# Mutations at the interface of a minibinder and an NTF2 family protein

## The starting design

The starting design was a helical minibinder of 65 residues, modelled against a nuclear transport factor 2 (NTF2) family protein from a Flavobacteriales bacterium. Its second and third helices lay across the target's strands and neighbouring loops. All structures and binding outcomes described here were computed, not measured.

Target sequence: MKQIETPLTWGLAIGLMISLFIGNLMTENESNIISANLNTDNAISDIFKKNCETVKEYDKAFCNEDIDYEKFYATNAIVKGTTLGAKDSINVEDRKVAHQEMWQKYDFSTSQPLNLLPGVNPETKEMDGSVRTYFNLTVTLTENQKSITIPMYESYDFDEDGKIVFYQFYGDVTSALSSLNEE

Starting binder sequence: MSEEEADRILEELVARVEAATSYAESHEVLNDAVERLIDEPYGREGFERFERKWDAHLEKFGFEQ

Predicted complex (target, then binder):
Amino acid sequence: MKQIETPLTWGLAIGLMISLFIGNLMTENESNIISANLNTDNAISDIFKKNCETVKEYDKAFCNEDIDYEKFYATNAIVKGTTLGAKDSINVEDRKVAHQEMWQKYDFSTSQPLNLLPGVNPETKEMDGSVRTYFNLTVTLTENQKSITIPMYESYDFDEDGKIVFYQFYGDVTSALSSLNEE
Amino acid sequence: MSEEEADRILEELVARVEAATSYAESHEVLNDAVERLIDEPYGREGFERFERKWDAHLEKFGFEQ
């Protein structure tokens, strides 16, 4: 299986964004511009990085079928999905029940490493420490080991304690499960 | 959605991300790609193709995974 990580993509993304191609020809003020950009983003970047670690840990817990929900979720967190027939939103207890039911029939794995992006607040148009992730989800029906792989996109919003307050996923999970159960 | 329809949506989205001049603008395109493609039968493959173009675009903004 090919991973998303390539040496060229990772190294170039960090260096080129800071330089903006024009910066290589700039005079002595290049360091001030870079420092100002870093200072402006430092607090949000640190929050985003912490929340990314939470997302990675949560993904691993889900795939291992062993989630400590109170560790990850705020008490009144809202969960949304796009599955056919799903409610507009559910609470954490409902998500726990849904996970338990799914884990009885299916195994899940996600493409690694996850693609993790800073979220942008739609009202302010600024990064706010939220996390977006996209990856491929592989669902395996345990009784016969048939599997299907679908793309997934997830949105995580966090409170000041790093707990998930809002989670939404996108992906055609209902079709995937239906396909696995066809004779 | 038909495969032809998904291809047209993909071409539009790729052009928009390539024209974007800020991360916020690019992120709006990604959100649109998710909403229009990820759940649709032929759109699923279109989203995966958009994802590959998106990955190539990310270097503009210096984010690492």
């Amino acid at each position: 299986m090919k991973q998303i990580e390539t040496p060229l993509t990772w190294g170039l993304a960090i260096g080129l964004m800071i330089s903006l191609f024009i910066g290589n020809l700039m005079t002595e003020n290049e360091s001030n511009i870079i420092s100002a950009n870093l200072n402006t983003d430092n607090a949000i970047s640190d929050i985003f990085k912490k929340n990314c670690e939470t997302v990675k840990e949560y993904d691993k817990a889900f795939c291992n079928e062993d989630i400590d929900y109170e560790k990850f979720y705020a008490t009144n967190a809202i969960v949304k999905g796009t599955t056919l027939g799903a409610k507009d939103s559910i609470n954490v207890e409902d998500r726990k029940v849904a996970h338990q039911e799914m884990w009885q029939k299916y195994d899940f794995s996600t493409s690694q490493p996850l693609n993790l992006l800073p979220g942008v607040n739609p009202e302010t148009k600024e990064m706010d420490g939220s996390v977006r992730t996209y990856f491929n989800l592989t669902v395996t029906l345990t009784e016969n080991q048939k599997s299907i792989t679908i793309p997934m996109y997830e949105s995580y919003d966090f409170d000041e304690d790093g707990k998930i307050v809002f989670y939404q996923f996108y992906g055609d999970v209902t079709s995937a499960l239906s396909s696995l159960n066809e004779e | 959605m038909s495969e032809e329809e998904a291809d047209r949506i993909l071409e539009e989205l790729v052009a928009r991300v390539e024209a974007a001049t800020s991360y916020a603008e690019s992120h709006e395109v990604l959100n649109d790609a998710v909403e229009r493609l990820i759940d649709e039968p032929y759109g699923r493959e279109g989203f995966e193709r958009f994802e590959r173009k998106w990955d190539a675009h990310l270097e503009k903004f210096g984010f690492e995974q």

On binder helix 2, Tyr23 hydrogen-bonded to the backbone of target Pro118, His27 rested against target Gly119, Val120 and Arg132, and Glu28 formed a salt bridge with target Lys125. Binder Leu30, Asn31 and Val34 gathered around target Tyr153. In the following loop, binder Ile38 and Asp39 reached the target segments around Pro151 and Gly171.

On helix 3, binder Arg44 paired with target Asp172, and the rest of the helix ran past target Pro151, Tyr134 and Leu117. In the binder's tail, Phe63 lay against target Pro118 and Met127. This was the first working design, and each candidate was made from, and compared with, the working design of the time.

## Helix 2 and the target's strands

The likely effect of E35D+K60H was that binding became much weaker. Binder Glu35 had only grazed target Tyr170, and binder Lys60 had no lasting contact, yet the candidate could not be placed reliably on the target. The contacts did not explain this, although both new residues generally favour helices less than those they replaced. The mutations were dropped.

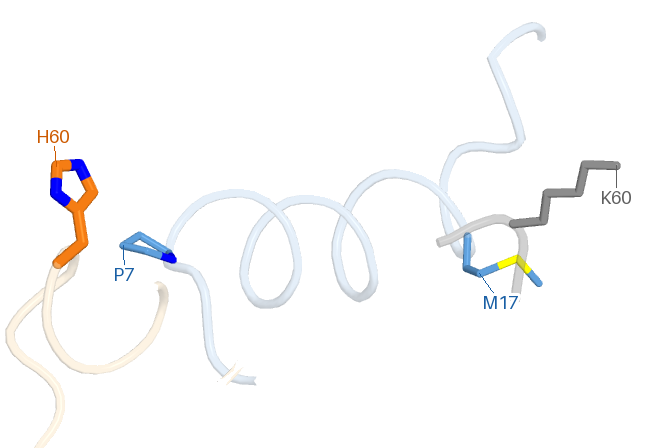
K60H is shown on the earlier design's pose, with the old side chain in gray, the new one in orange, and target Pro7 and Met17 in blue. In every panel, a dashed line is a polar contact in that particular model; a bond that most other predictions lack is treated as absent in the text.

For H27N+V34T, the predicted consequence was that binding worsened greatly. Binder His27 had covered target Gly119, Val120 and Arg132, and binder Val34 had sat against target Tyr153 and Tyr170. No dependable binding arrangement emerged for the candidate. Small polar side chains may have suited these surfaces poorly, but the two effects could not be separated. The starting design was retained.

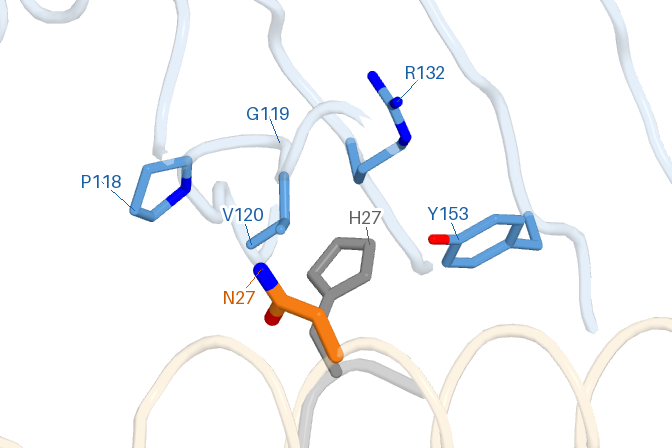
H27N is overlaid on the earlier design's pose beside target Pro118, Gly119, Val120, Arg132 and Tyr153.

With H27L+N31D in place, the binder was predicted to outbind the working design. Binder Leu27 touched the same target residues as the histidine had. Binder Asp31 kept the hydrogen bond to target Tyr153 and added a salt bridge to target Arg132. The pair plausibly matched this patch by putting a nonpolar side chain against the valine and a negative charge beside the arginine, though neither mutation was tested alone. The candidate became the working design.

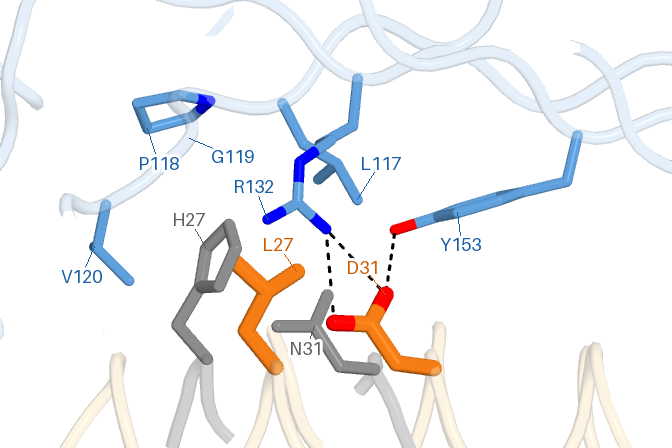
H27L+N31D is shown with target Leu117, Pro118, Gly119, Val120, Arg132 and Tyr153.

## The surface around target Pro118 and Val120

Y23V+E64R was expected to make binding much weaker. Binder Tyr23 had lain against target Pro118, Val120 and Met127 while hydrogen-bonding to the proline's backbone, whereas binder Glu64 had no stable partner on the target. The candidate found no well-defined position. Valine has neither the reach nor the hydroxyl of tyrosine, which made Y23V the more probable cause, although the charge reversal could have contributed. Neither mutation was kept.

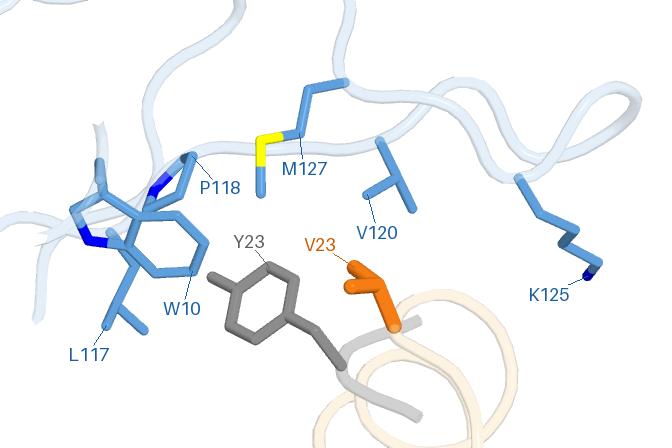
Y23V is placed on the earlier design's pose among target Trp10, Leu117, Pro118, Val120, Lys125 and Met127.

In the case of L58Q+F63W, modelled binding worsened. Binder Leu58 had touched target Leu117, and binder Phe63 had touched target Pro118, but neither replacement held a consistent contact. Binder Trp54 also lost both its hydrogen bond and its packing with target Tyr134. A polar glutamine and a bulkier ring may together have loosened this largely nonpolar end of the interface. The working design was unchanged.

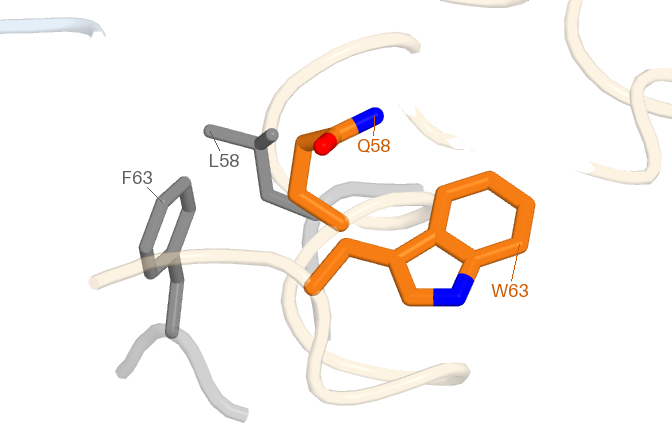
L58Q+F63W is shown with the old binder laid onto the new pose and no target residue near enough to be drawn.

Carrying L27I+F63Y, the binder was predicted to underperform the working design. Binder Tyr63 met target Pro118 as the phenylalanine had, but binder Ile27 retained only target Val120, losing Gly119 and Arg132. Isoleucine branches closer to the backbone than leucine, so the result suggested that shape mattered here as well as hydrophobicity. An effect of the added hydroxyl at position 63 remained possible, and the candidate was set aside.

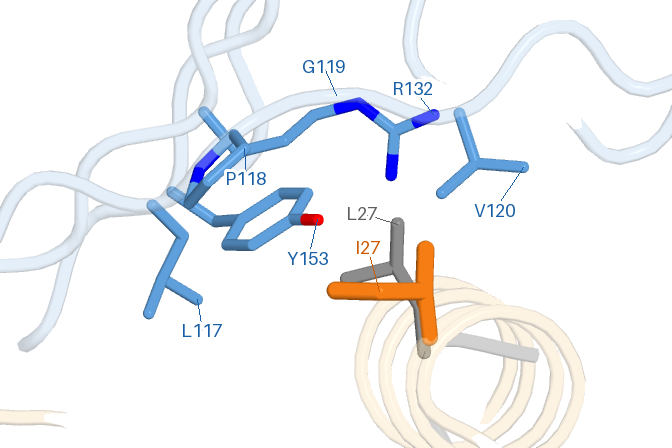
L27I is shown against target Leu117, Pro118, Gly119, Val120, Arg132 and Tyr153.

The computed effect of Y23L+F47N was far weaker binding. The mutations removed the binder tyrosine that had engaged target Pro118, Val120 and Met127, along with the phenylalanine that had covered target Pro151. No reliable complex was obtained, and both were discarded. As with valine, an aliphatic side chain seemed unable to stand in for binder Tyr23, although a polar residue at position 47 could also have been responsible.

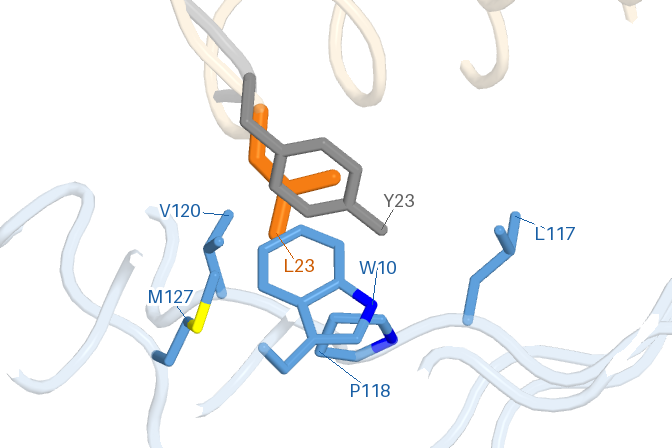
Y23L is overlaid on the earlier design's pose with target Trp10, Leu117, Pro118, Val120 and Met127.

For A24G+E64D, the prediction was that binding worsened. Binder Ala24 had rested on target Lys125, whereas glycine only brushed that residue and target Val120. Binder position 64 still made no sustained contact. The binder shifted, and its Glu28 gained packing against target Lys125. The loss of a methyl group and the flexibility of glycine in a helix may have outweighed that gain. The mutations were not carried forward.

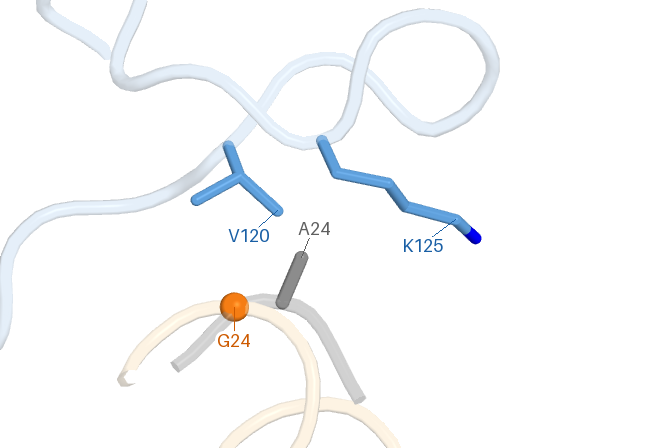
A24G is shown next to target Val120 and Lys125.

## The face bearing target Arg132, Tyr153 and Tyr170

With V34I+F63T in place, the binder was predicted to fall far short of the working design. Binder Ile34 still met target Tyr153 and Tyr170, but binder Thr63 lost the phenylalanine's contact with target Pro118 and only skimmed target Leu8. The binder moved, and its Tyr23 came away from target Met127. Extra bulk at position 34, loss of the ring at position 63, or both could have displaced it. The working design stood.

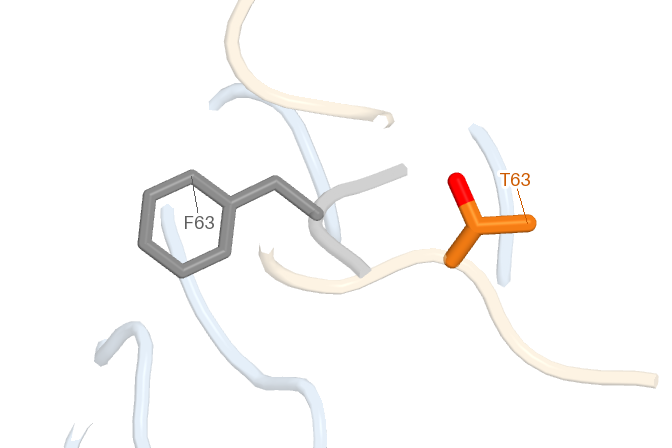
F63T is shown with the old binder superimposed on the new pose, without any target residue close enough to draw.

The expected effect of L27D+D39E was that binding became much weaker. Binder Asp27 kept contact with target Val120 and formed a salt bridge with target Arg132, but gave up leucine's packing on that arginine and on target Gly119. Binder Glu39 retained the working design's hydrogen bond to target Thr82 and leaned on target Thr82 and Gly171, but lost the bond to the backbone of target Asp172.

The binder also shifted, and its Trp54 no longer hydrogen-bonded to target Tyr134. Because binder Asp31 had already paired with the arginine, a second carboxylate may have added too little to repay the lost packing. Neither mutation was retained.

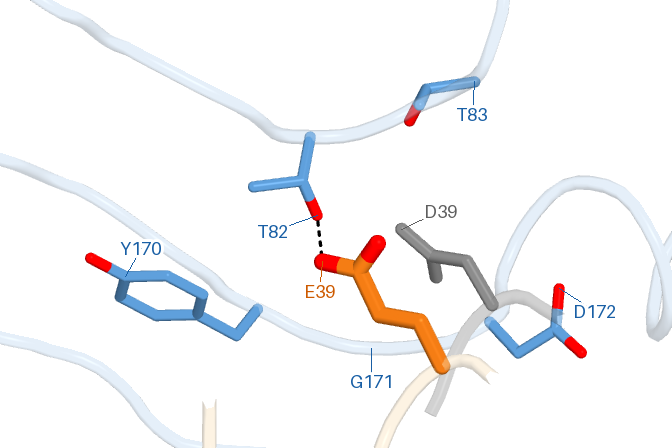
D39E is shown with target Thr82, Thr83, Tyr170, Gly171 and Asp172.

As for L27Y+F63V, computed binding worsened sharply. Binder Tyr27 preserved leucine's contacts and added a hydrogen bond to target Arg132, while binder Val63 still touched target Pro118. The binder settled differently, and target Tyr134 exchanged a hydrogen bond with binder Trp54 for one with binder Gln65. These contacts did not readily account for so large a decline, although the altered side-chain sizes may have disturbed the fit. The candidate was dropped.

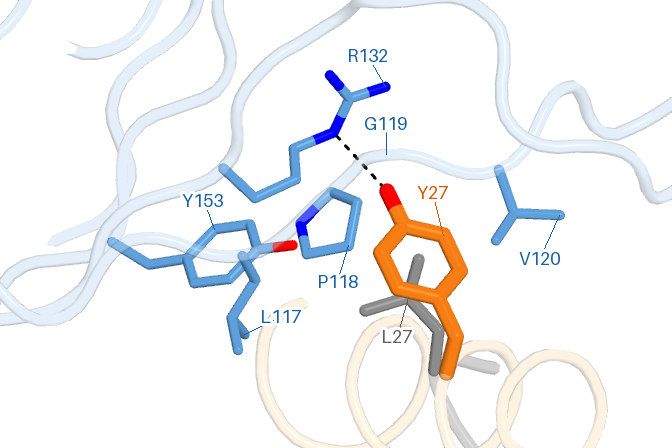
L27Y is shown beside target Leu117, Pro118, Gly119, Val120, Arg132 and Tyr153.

With V34A+E51M, the binder was predicted to bind more strongly than the working design. Binder Ala34 still reached target Tyr153 and Tyr170, and binder Met51 lay against target Tyr134 as the glutamate had. Binder Glu35 gained packing on target Tyr170, as did binder Asp39 on target Thr82.

Alanine may have let helix 2 sit closer, and methionine may have offered the tyrosine ring a better nonpolar partner, but their contributions were not isolated. The hydrogen bond from binder Trp54 to target Tyr134 disappeared here too, suggesting that it was dispensable. This candidate became the working design, with H27L+N31D still in place.

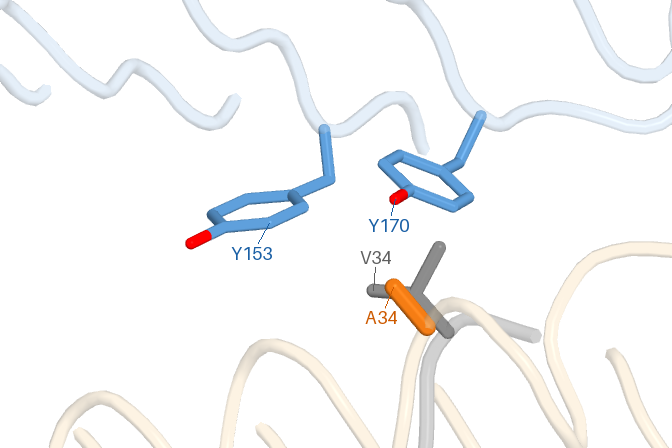
V34A is shown with target Tyr153 and Tyr170.

The likely effect of A34K+I38Q was a large loss of binding strength. Binder Ala34 had faced target Tyr153 and Tyr170, and binder Ile38 had nestled against target Pro151, Met152, Tyr170 and Gly171. The candidate had no convincing placement on the target. A long charged side chain and a polar amide were probably ill suited to this close, mostly nonpolar contact, and neither was adopted.

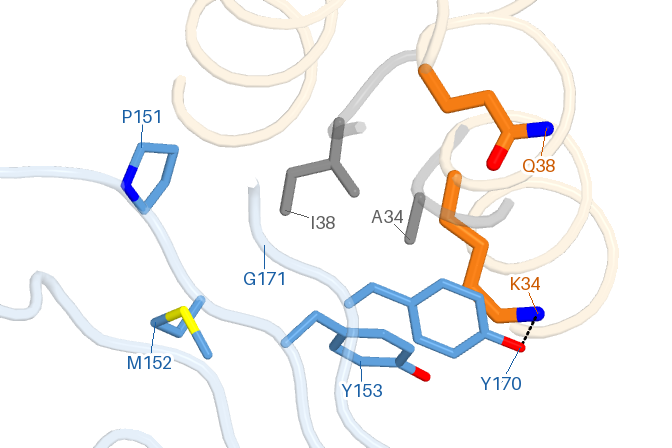
A34K+I38Q is laid onto the earlier design's pose with target Pro151, Met152, Tyr153, Tyr170 and Gly171.

## The binder's C terminus and helix contacts

For L30A+Q65L, the predicted consequence was that binding held about level. Binder Ala30 maintained leucine's contact with target Tyr153, while binder Leu65 lost the glutamine's faint contact with target Asn115. Binder Phe47 gained packing on target Tyr153, but binder Asp39 and Trp54 lost theirs on target Thr82 and Tyr134, respectively. These changes may have offset one another, and the working design was kept.

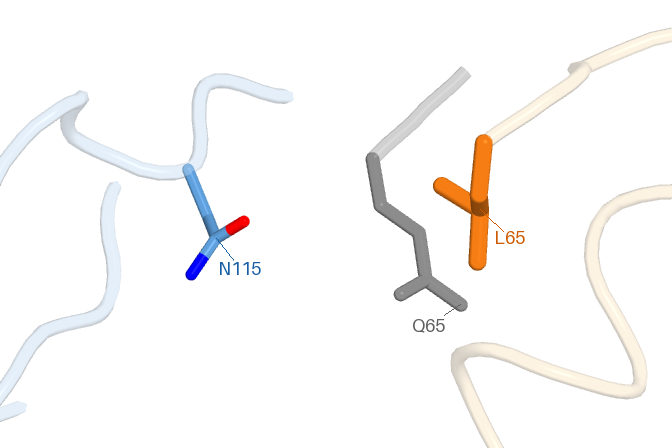
Q65L is shown near target Asn115.

With E48L+Q65L in place, the binder was predicted to roughly match the working design. Binder Leu48 rested on target Pro151 as the glutamate had, and binder position 65 traded its light touch on target Asn115 for packing against target Trp10. The binder shifted, and its Asp39 gained a hydrogen bond to the backbone of target Gly171. The new contacts brought no evident benefit, and the mutations were not carried forward.

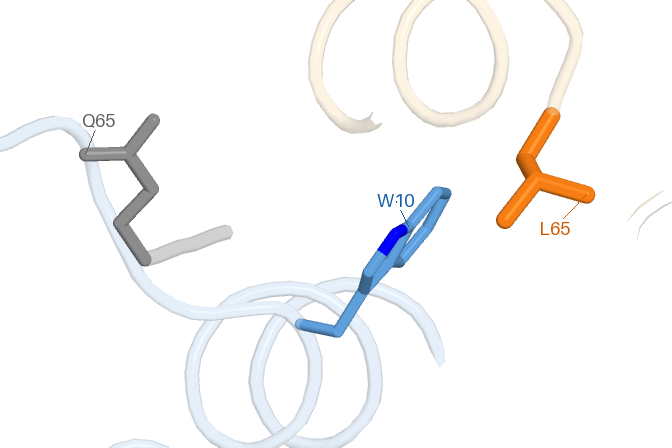
Q65L is shown beside target Trp10, with the old binder laid onto the new pose.

## The interface as a whole

The best design overall carried H27L+N31D+V34A+E51M. It was predicted to bind far better than the starting design, and its interface was modelled with confidence.

Final binder sequence: MSEEEADRILEELVARVEAATSYAESLEVLDDAAERLIDEPYGREGFERFMRKWDAHLEKFGFEQ

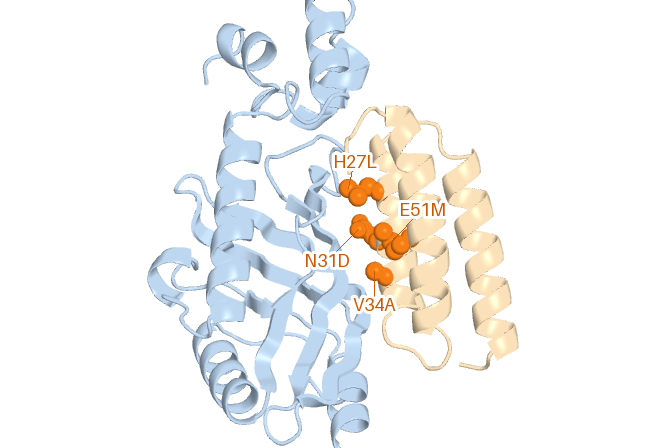
The final complex is shown with the target in pale blue, the binder in pale orange, and the side chains that differ from the start as orange spheres.

The predictions favoured a binder whose helix 2 fitted closely along the target from Pro118 to Tyr170. Because mutations came in pairs, the preference at each position remained an inference. Binder position 23 was best served by tyrosine, which combined ring packing with a hydrogen bond to the target backbone. Leucine at 27 and aspartate at 31 supplied nonpolar contact and an opposite charge around target Arg132. Alanine at 34 and isoleucine at 38 suited the surface around target Tyr153 and Tyr170.

Further along the binder, the favoured design retained Asp39 against target Thr82 and Arg44 against target Asp172. It covered target Pro151, Tyr134, Leu117 and Pro118 with hydrophobic side chains from binder Phe47, Met51, Trp54, Leu58 and Phe63. Binder positions 30, 48 and 65 appeared to tolerate the replacements tried.

The predictions disfavoured candidates that replaced binder Tyr23 or Phe63, put glycine at 24, or introduced polar residues at 38, 47 or 58. They likewise argued against asparagine, aspartate, isoleucine or tyrosine at 27, and threonine, isoleucine or lysine at 34. Overall, they favoured well-fitted nonpolar packing, with salt bridges and hydrogen bonds added where they left that packing intact.